# Reading a nanobody interface on a MarR family protein

The target was a MarR family protein from Micrococcales: MSNREEHLLSVLRVAAEAQSQLESALRPLDLTVDGWRVLMTIRAAPGASMAEVIEALVIPASSATRVVDGLVDLGAVFRTPAPEDRRRVTLRLSAEGVRRLRRAQDVIRAIEPRDLGSPLPD

The starting binder was a nanobody (VHH) of 117 residues: EVQLVESGGGLVQTGGSLRLSCTASGSISRFINMGWYRQVPGTQYELVAGINSGGFTDYEDSVKGRFTISRDNAKNTLYLQMNSLKPEDTGMYYCAGIEMGSPEMSWGQGTQVTVSS

Computed backbone of the complex, before any changes:
Amino acid sequence: MSNREEHLLSVLRVAAEAQSQLESALRPLDLTVDGWRVLMTIRAAPGASMAEVIEALVIPASSATRVVDGLVDLGAVFRTPAPEDRRRVTLRLSAEGVRRLRRAQDVIRAIEPRDLGSPLPD
Amino acid sequence: EVQLVESGGGLVQTGGSLRLSCTASGSISRFINMGWYRQVPGTQYELVAGINSGGFTDYEDSVKGRFTISRDNAKNTLYLQMNSLKPEDTGMYYCAGIEMGSPEMSWGQGTQVTVSS
């Protein structure tokens, strides 16, 4: 196994460990990792469209729709008409969404970098 | 396709109350998000109040404490109770909602609310 192959396997391990830690930290908040990523995207660009969310997160369109619908069901996101075309849908954070995002930031900030995946050996 | 029909608009004095109703031709429980939107001619649509399938609500700042959104799944009806009305609340009020997985919102025809001084 080459040093490049060992490095790439280590990167994949670290990413999987980070994903697992994020999932555990966000679960009590009823948030998935992708849900949190969508909330962050909407906060950064209020009135973002589905197309803009998909582009920003680089996720499949069907996955984005499912994640957004879940956030709407939680009360964190509302779908509103685009200013220029009421048939087009844009996304905004609700007051509940803002509260959930603040709580998410607190739990994520508490995760030590070492706990997001430690390469072996050090 | 679910059709939405608004009613309850009209002319009212400042400080008065109106209750808007929105009846669906199908089950409103299929909507993951419903809301009331208003438009003054020549302006963009403004969210007044929203409610999701979980019962969480959100309100535009200028209507908080004066307006209440609610839904009654058994009657297939979405409501907007509007109290302490102001001339600034004048506009065409629309019921709208989106079903799970749908790319588009469903809209009613609108009901006019006019608040006189």

Numbering runs sequentially along each chain and follows no antibody scheme. The site spanned the target's helical residues D69, V72 and D73, strand residues F78 to P81 and R92, and a loop bearing P83 and R86. The binder's CDR1 and CDR2 met the helix and F78, CDR3 ran from the helix along the strand, and the framework rested against the target's P81, P83, R86 and R92.

All structures and binding outcomes here came from computation, and none was measured. Each candidate carried one or more swaps in the binder and was compared with the current lead, initially the starting nanobody.

## 1. D58G and S102T

This pair was predicted to impair binding. In CDR2, D58 had packed against the target's F78 and formed a salt bridge with its R92, while S102 in CDR3 had made a backbone hydrogen bond to target R79. Glycine cannot pair with a charge, a plausible cost, but no reliable pose emerged to separate the swaps.

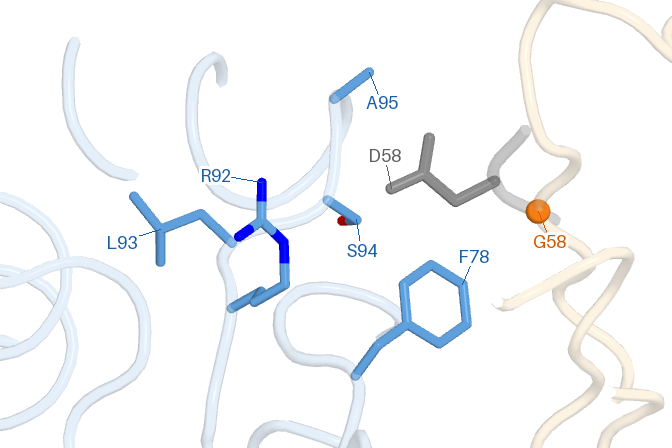
D58G near target F78 and R92, with the old side chain gray, the new one orange and target residues blue. Here and below, any dashes link polar atoms that lie close in one sampled model; the text counts only contacts that most of the models share.

## 2. N33W, S53N and S102Y

The candidate scored far below the lead. N33 in CDR1 had lain against the target's V72 and F78 and hydrogen-bonded to its R79 backbone. Binder S53 had bonded to target D73, and binder S102 to target R79. Larger side chains may have crowded these polar contacts, although the model could not place the binder with confidence.

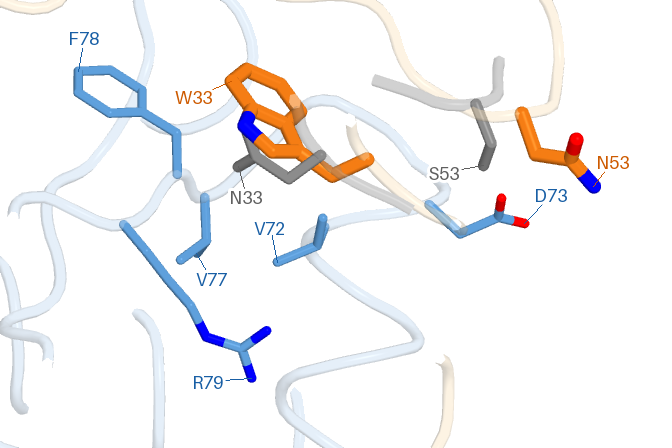
N33W and S53N beside target V72, D73, F78 and R79.

## 3. N52S, G54F and F56L

These CDR2 swaps were expected to hurt binding badly. N52 had hydrogen-bonded to the backbone of target V72, G54 had grazed target D73, and F56 had covered target L74, G75 and E96. Serine might have been too short to keep the bond, but the new pose was too uncertain to tell.

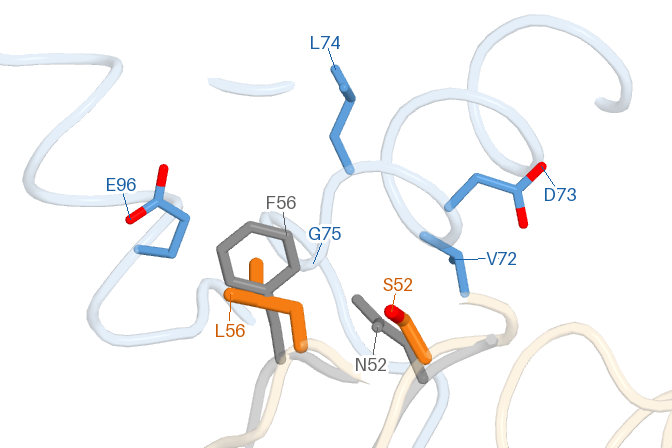
F56L and N52S near target V72, L74, G75 and E96.

## 4. S53Y

Tyrosine scored level with the lead and was not kept. Serine's hydrogen bond to target D73 gave way to a faint touch, and CDR3 lost contacts with the target's D69 and R79. The contacts did not explain why these losses cost so little.

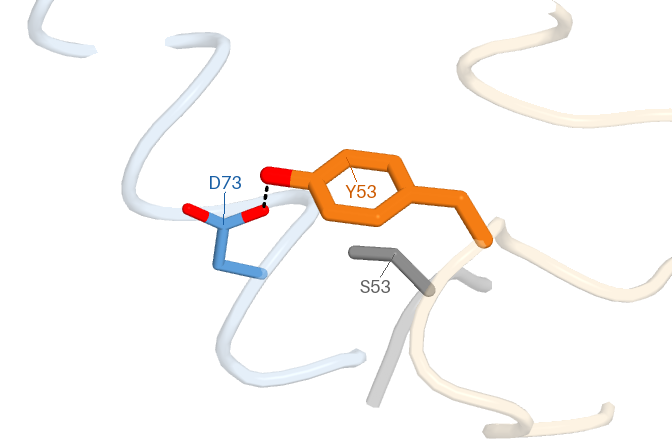
S53Y next to target D73.

## 5. N33F and G54N

A large drop in predicted binding followed these swaps, and no dependable pose remained. Phenylalanine has no side-chain group to replace N33's hydrogen bond to the target's R79 backbone. Replacing the flexible G54, beside target D73, could also have strained CDR2.

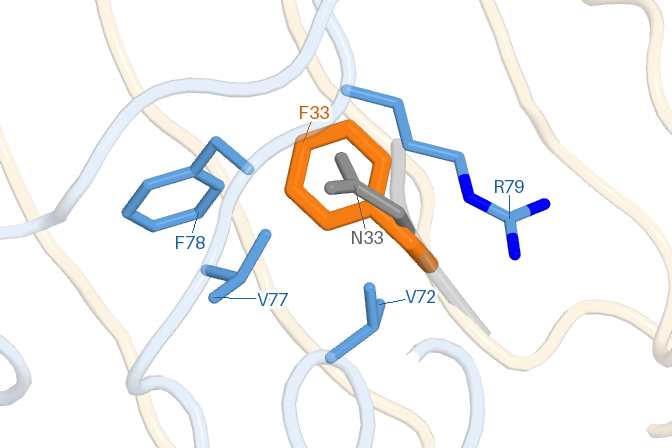
N33F among target V72, F78 and R79.

## 6. G101R

This CDR3 swap was predicted to improve binding greatly, and the candidate became the lead. Arginine kept glycine's backbone hydrogen bond to target D69 and added packing on target T65. Binder N52 also gained a bond to the target's D73 backbone. The longer reach probably helped, and a positive charge may have suited this acidic helix, though no salt bridge appeared.

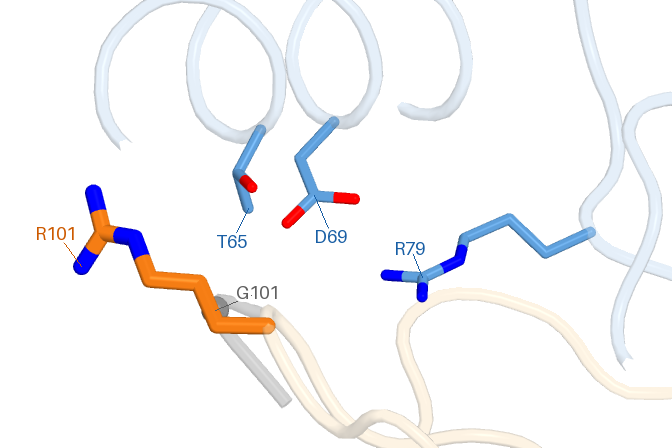
G101R with target T65, D69 and R79.

## 7. R101G, P103N and E104S

Together these CDR3 swaps scored below the current lead. Returning to glycine preserved the backbone bond to target D69 but removed the packing on target T65. N103 only brushed the target's M50, T65, R79 and V89, and position 104 stayed marginal. The bond from binder N52 to target D73 also vanished, so undoing arginine's gains was a likely cause.

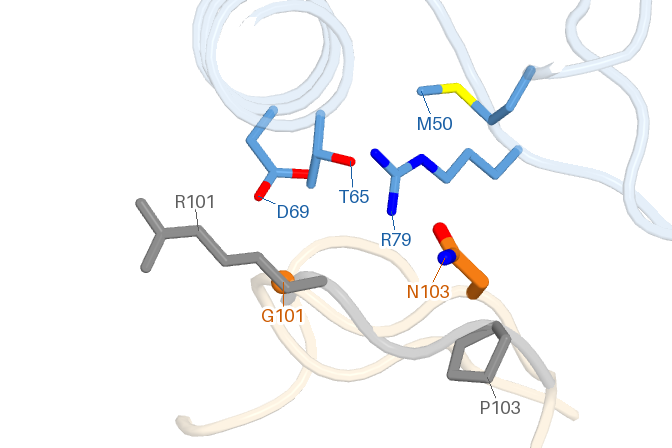
R101G and P103N near target M50, T65, D69 and R79.

## 8. N33Q and F56I

The pair was expected to help binding and was carried forward. Glutamine, one carbon longer than asparagine, kept the bond to the target's R79 backbone and shifted its packing from target V72 and F78 to F78 and R79. Isoleucine retained target G75 but released L74. Binder Y37 and Y59 gained hydrogen bonds to target R79 and R92, respectively. A closer fit along the strands may explain the gain, which neither swap could claim alone.

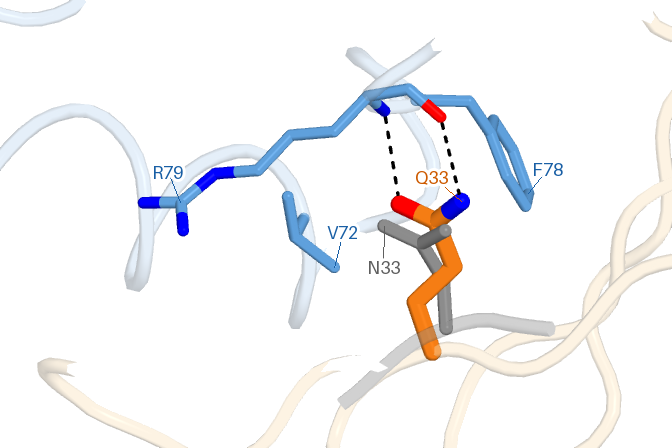
N33Q against target V72, F78 and R79.

## 9. G50S, P103N and M105F

This candidate scored above the lead and replaced it. Three glancing contacts became substantial ones. S50 in CDR2 packed on target F78. In CDR3, N103 met target M50 and hydrogen-bonded to target T65 and R79, while F105 lay across the target's R79, T80, P81 and V89.

An amide suits polar partners and a flat ring can cover a mostly nonpolar patch, so each swap may have contributed. N103 had made no such bonds in candidate 7, suggesting that its value depended on its surroundings.

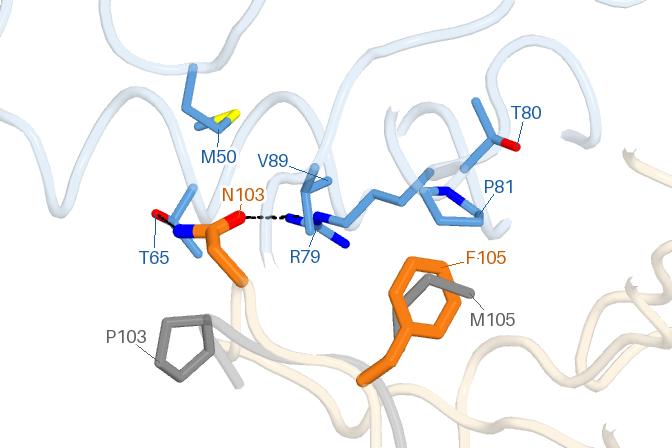
M105F and P103N with target M50, T65, R79, T80, P81 and V89.

## 10. Q33Y

On its own, this swap was predicted to impair binding severely. Tyrosine packed on the target's V72 and R79 but lost glutamine's backbone partner at R79 and its contact with target F78. The pose shifted, pulling binder I32 off target D69 and V72. Along with the earlier tryptophan and phenylalanine candidates, this suggested that position 33 needed a slender amide more than a ring.

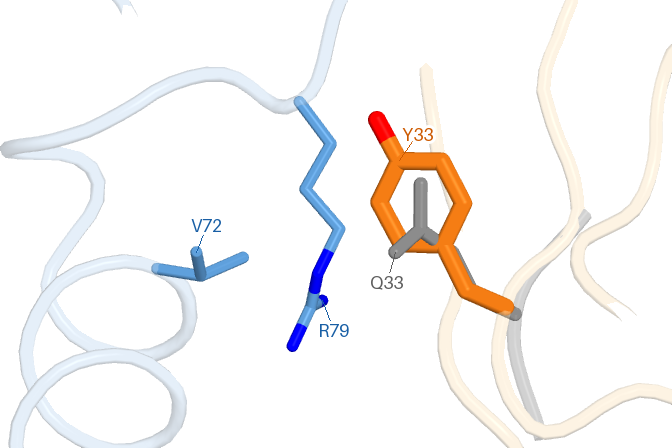
Q33Y near target V72 and R79, with the old binder laid onto the new pose.

## 11. M100A

Alanine was expected neither to help nor to hurt, and the lead stood. Both side chains merely grazed target D69, so trimming this CDR3 methionine apparently removed little of value.

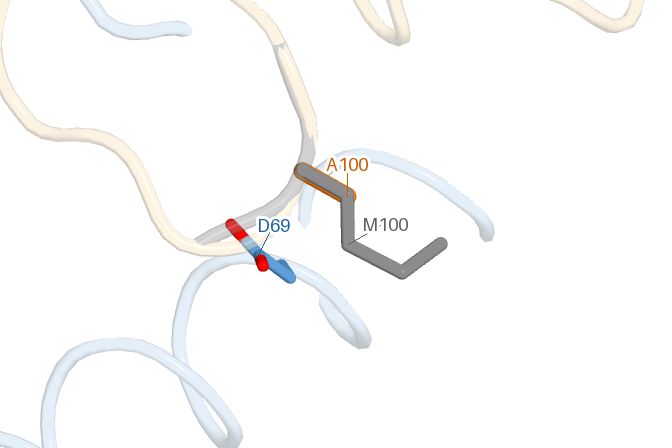
M100A beside target D69.

## 12. F105Y

Adding one hydroxyl left the candidate scoring far below the lead. Tyrosine hydrogen-bonded to the target's R79 and T80 backbone and reached its R87 and R88. However, the binder moved, with I32 leaving target D69 and V72, and Q33 leaving target F78. Satisfying the hydroxyl may have displaced CDR1: new local bonds need not benefit the whole interface.

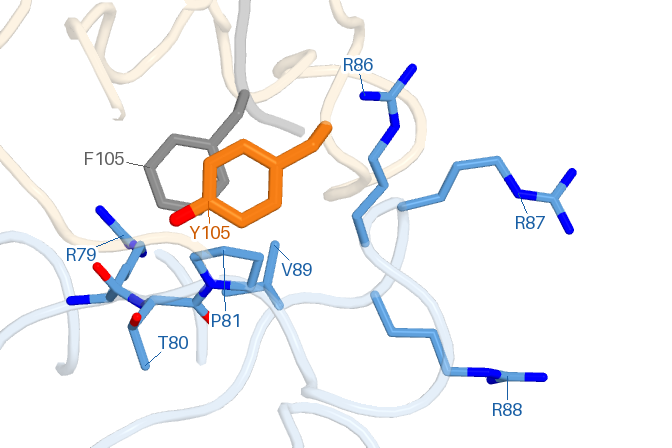
F105Y among target R79, T80, P81, R87, R88 and V89.

## 13. S50T, I56T and I98T

The three threonines were expected to hurt binding. T50 lost serine's packing on target F78, and T56 kept only a trace of isoleucine's contact with target G75. In CDR3, T98 still packed on target R79 and added a hydrogen bond to it. Binder N52 also left target F78, so weaker CDR2 packing may have outweighed the new polar contacts.

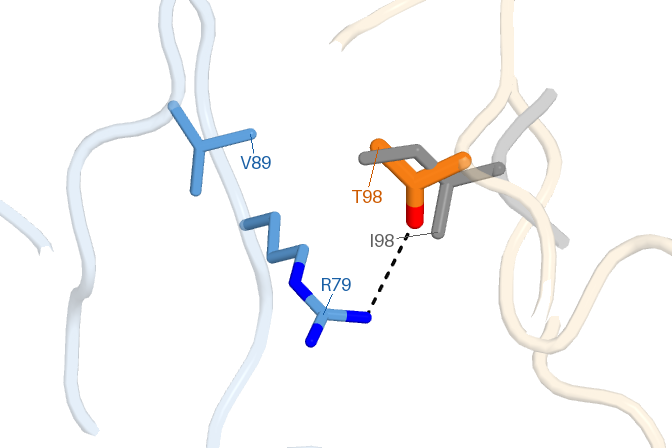
I98T near target R79 and V89.

## 14. N52S, D58Y and N103S

Predicted binding fell sharply with this combination. S52 lost asparagine's bonds to the target's V72 and D73 backbone. Y58 stayed on target F78 and reached S94 but gave up the salt bridge to target R92. S103 lost the bonds to target T65 and R79. The pose shifted and CDR1 shed contacts, plausibly because several polar anchors disappeared at once.

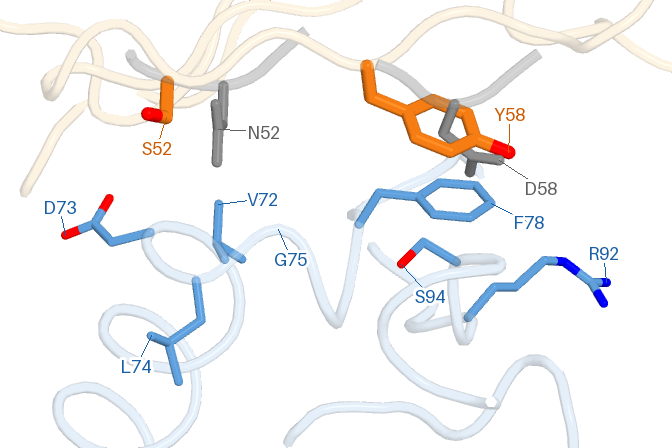
N52S and D58Y with target V72, D73, F78, R92 and S94.

## 15. I32F and F105V

This candidate scored well below the lead, a large loss. Where I32 had packed on the target's D69 and V72, phenylalanine made only fleeting contacts. V105 retained target P81 but no longer covered R79, T80 or V89. The ring may have fitted the helix poorly, and valine was probably too small to span the strand patch.

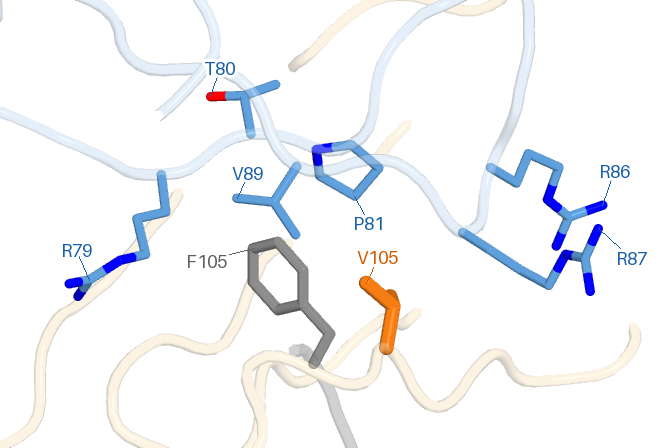
F105V facing target R79, T80, P81 and V89.

## 16. R101G and E104S

Predicted binding was essentially unchanged, so the lead stayed. Glycine kept the backbone bond to target D69, and neither residue at 104 engaged the target consistently. In this lead, R101 no longer packed on target T65, which binder N103 now hydrogen-bonded. That may explain why arginine, so valuable earlier, seemed dispensable here.

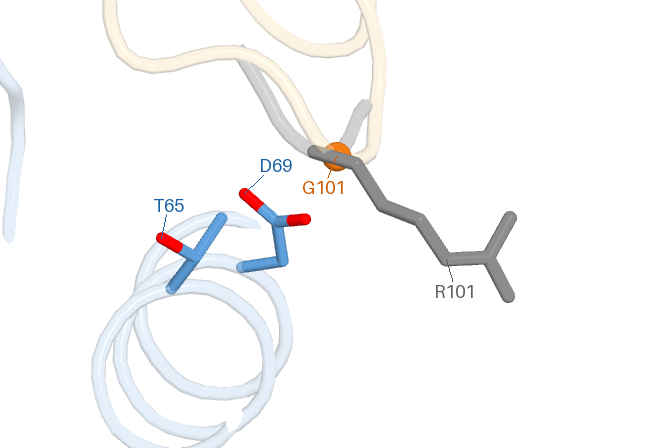
R101G near target T65 and D69.

## 17. S53A

Alanine scored about the same as the lead and was not adopted. S53 had by now only a slight touch on target D73, and A53 had no lasting contact. As with tyrosine earlier, the serine hydroxyl appeared to matter little.

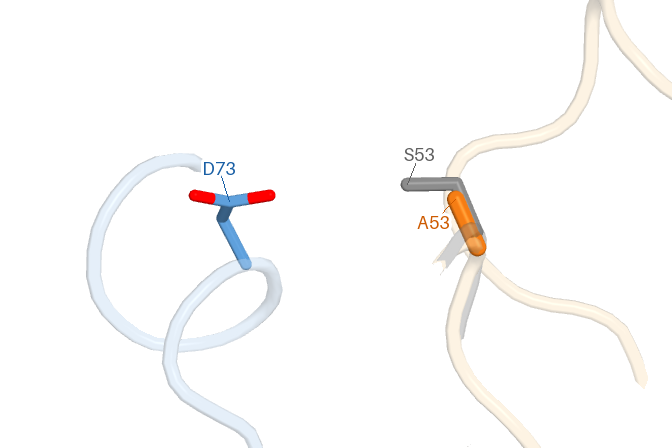
S53A beside target D73.

## 18. I32L, N52I and I56V

These swaps were predicted to impair binding. L32 preserved the packing on target D69 and V72, and V56 kept target G75 while adding F78. I52 packed on the target's V72 and F78 but could not reproduce asparagine's bonds to its V72 and D73 backbone. That loss was the likeliest cause, though it was not tested alone.

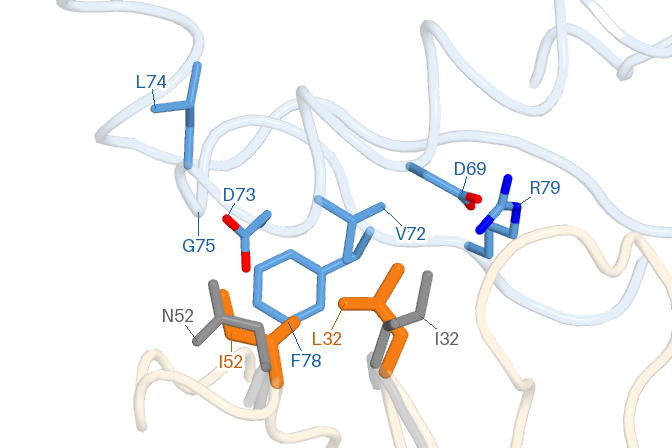
N52I and I32L with target D69, V72, D73 and F78.

## What this target wants from a binder

The best design was candidate 9, carrying N33Q, G50S, F56I, G101R, P103N and M105F. It scored far above the start, with a confidently predicted interface.

Its sequence was: EVQLVESGGGLVQTGGSLRLSCTASGSISRFIQMGWYRQVPGTQYELVASINSGGITDYEDSVKGRFTISRDNAKNTLYLQMNSLKPEDTGMYYCAGIEMRSNEFSWGQGTQVTVSS

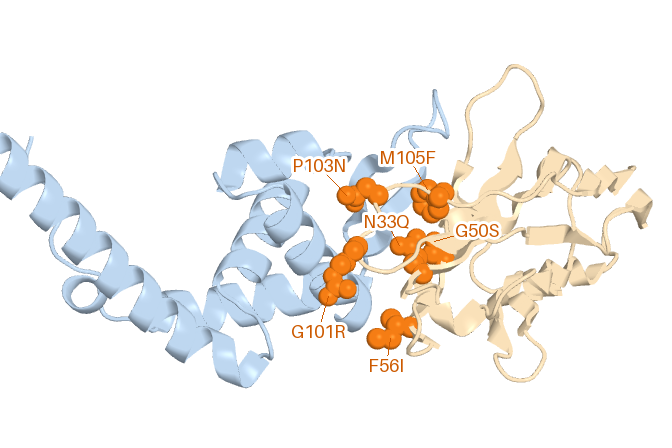
The final complex, with the target pale blue, the binder pale orange and side chains that differ from the start as orange spheres.

The predictions favored amides at binder positions 33, 52 and 103: glutamine for the target's R79 backbone, asparagine for its V72 and D73 backbone, and asparagine for its T65 and R79. They also favored an acid at 58 opposite target R92. Support for 52, 58 and 103 came only from combined swaps.

For packing, the preferred design had an aliphatic side chain at 32 on the target's helix, a small serine at 50 against target F78, isoleucines at 56 and 98, and phenylalanine at 105 across target R79 to P81 and V89. Framework aromatics Y37, Y45, Y94 and W107 lay against the target's P81 to R86 stretch. Arginine at 101 helped greatly at first but later seemed optional, while positions 53, 100 and 104 tolerated the smaller residues tried in the final lead.

The predictions argued most directly against tyrosine at 33 or 105. More broadly, they disfavored rings in place of CDR1's contact residues, a small side chain at 105, and trading established polar anchors for extra packing.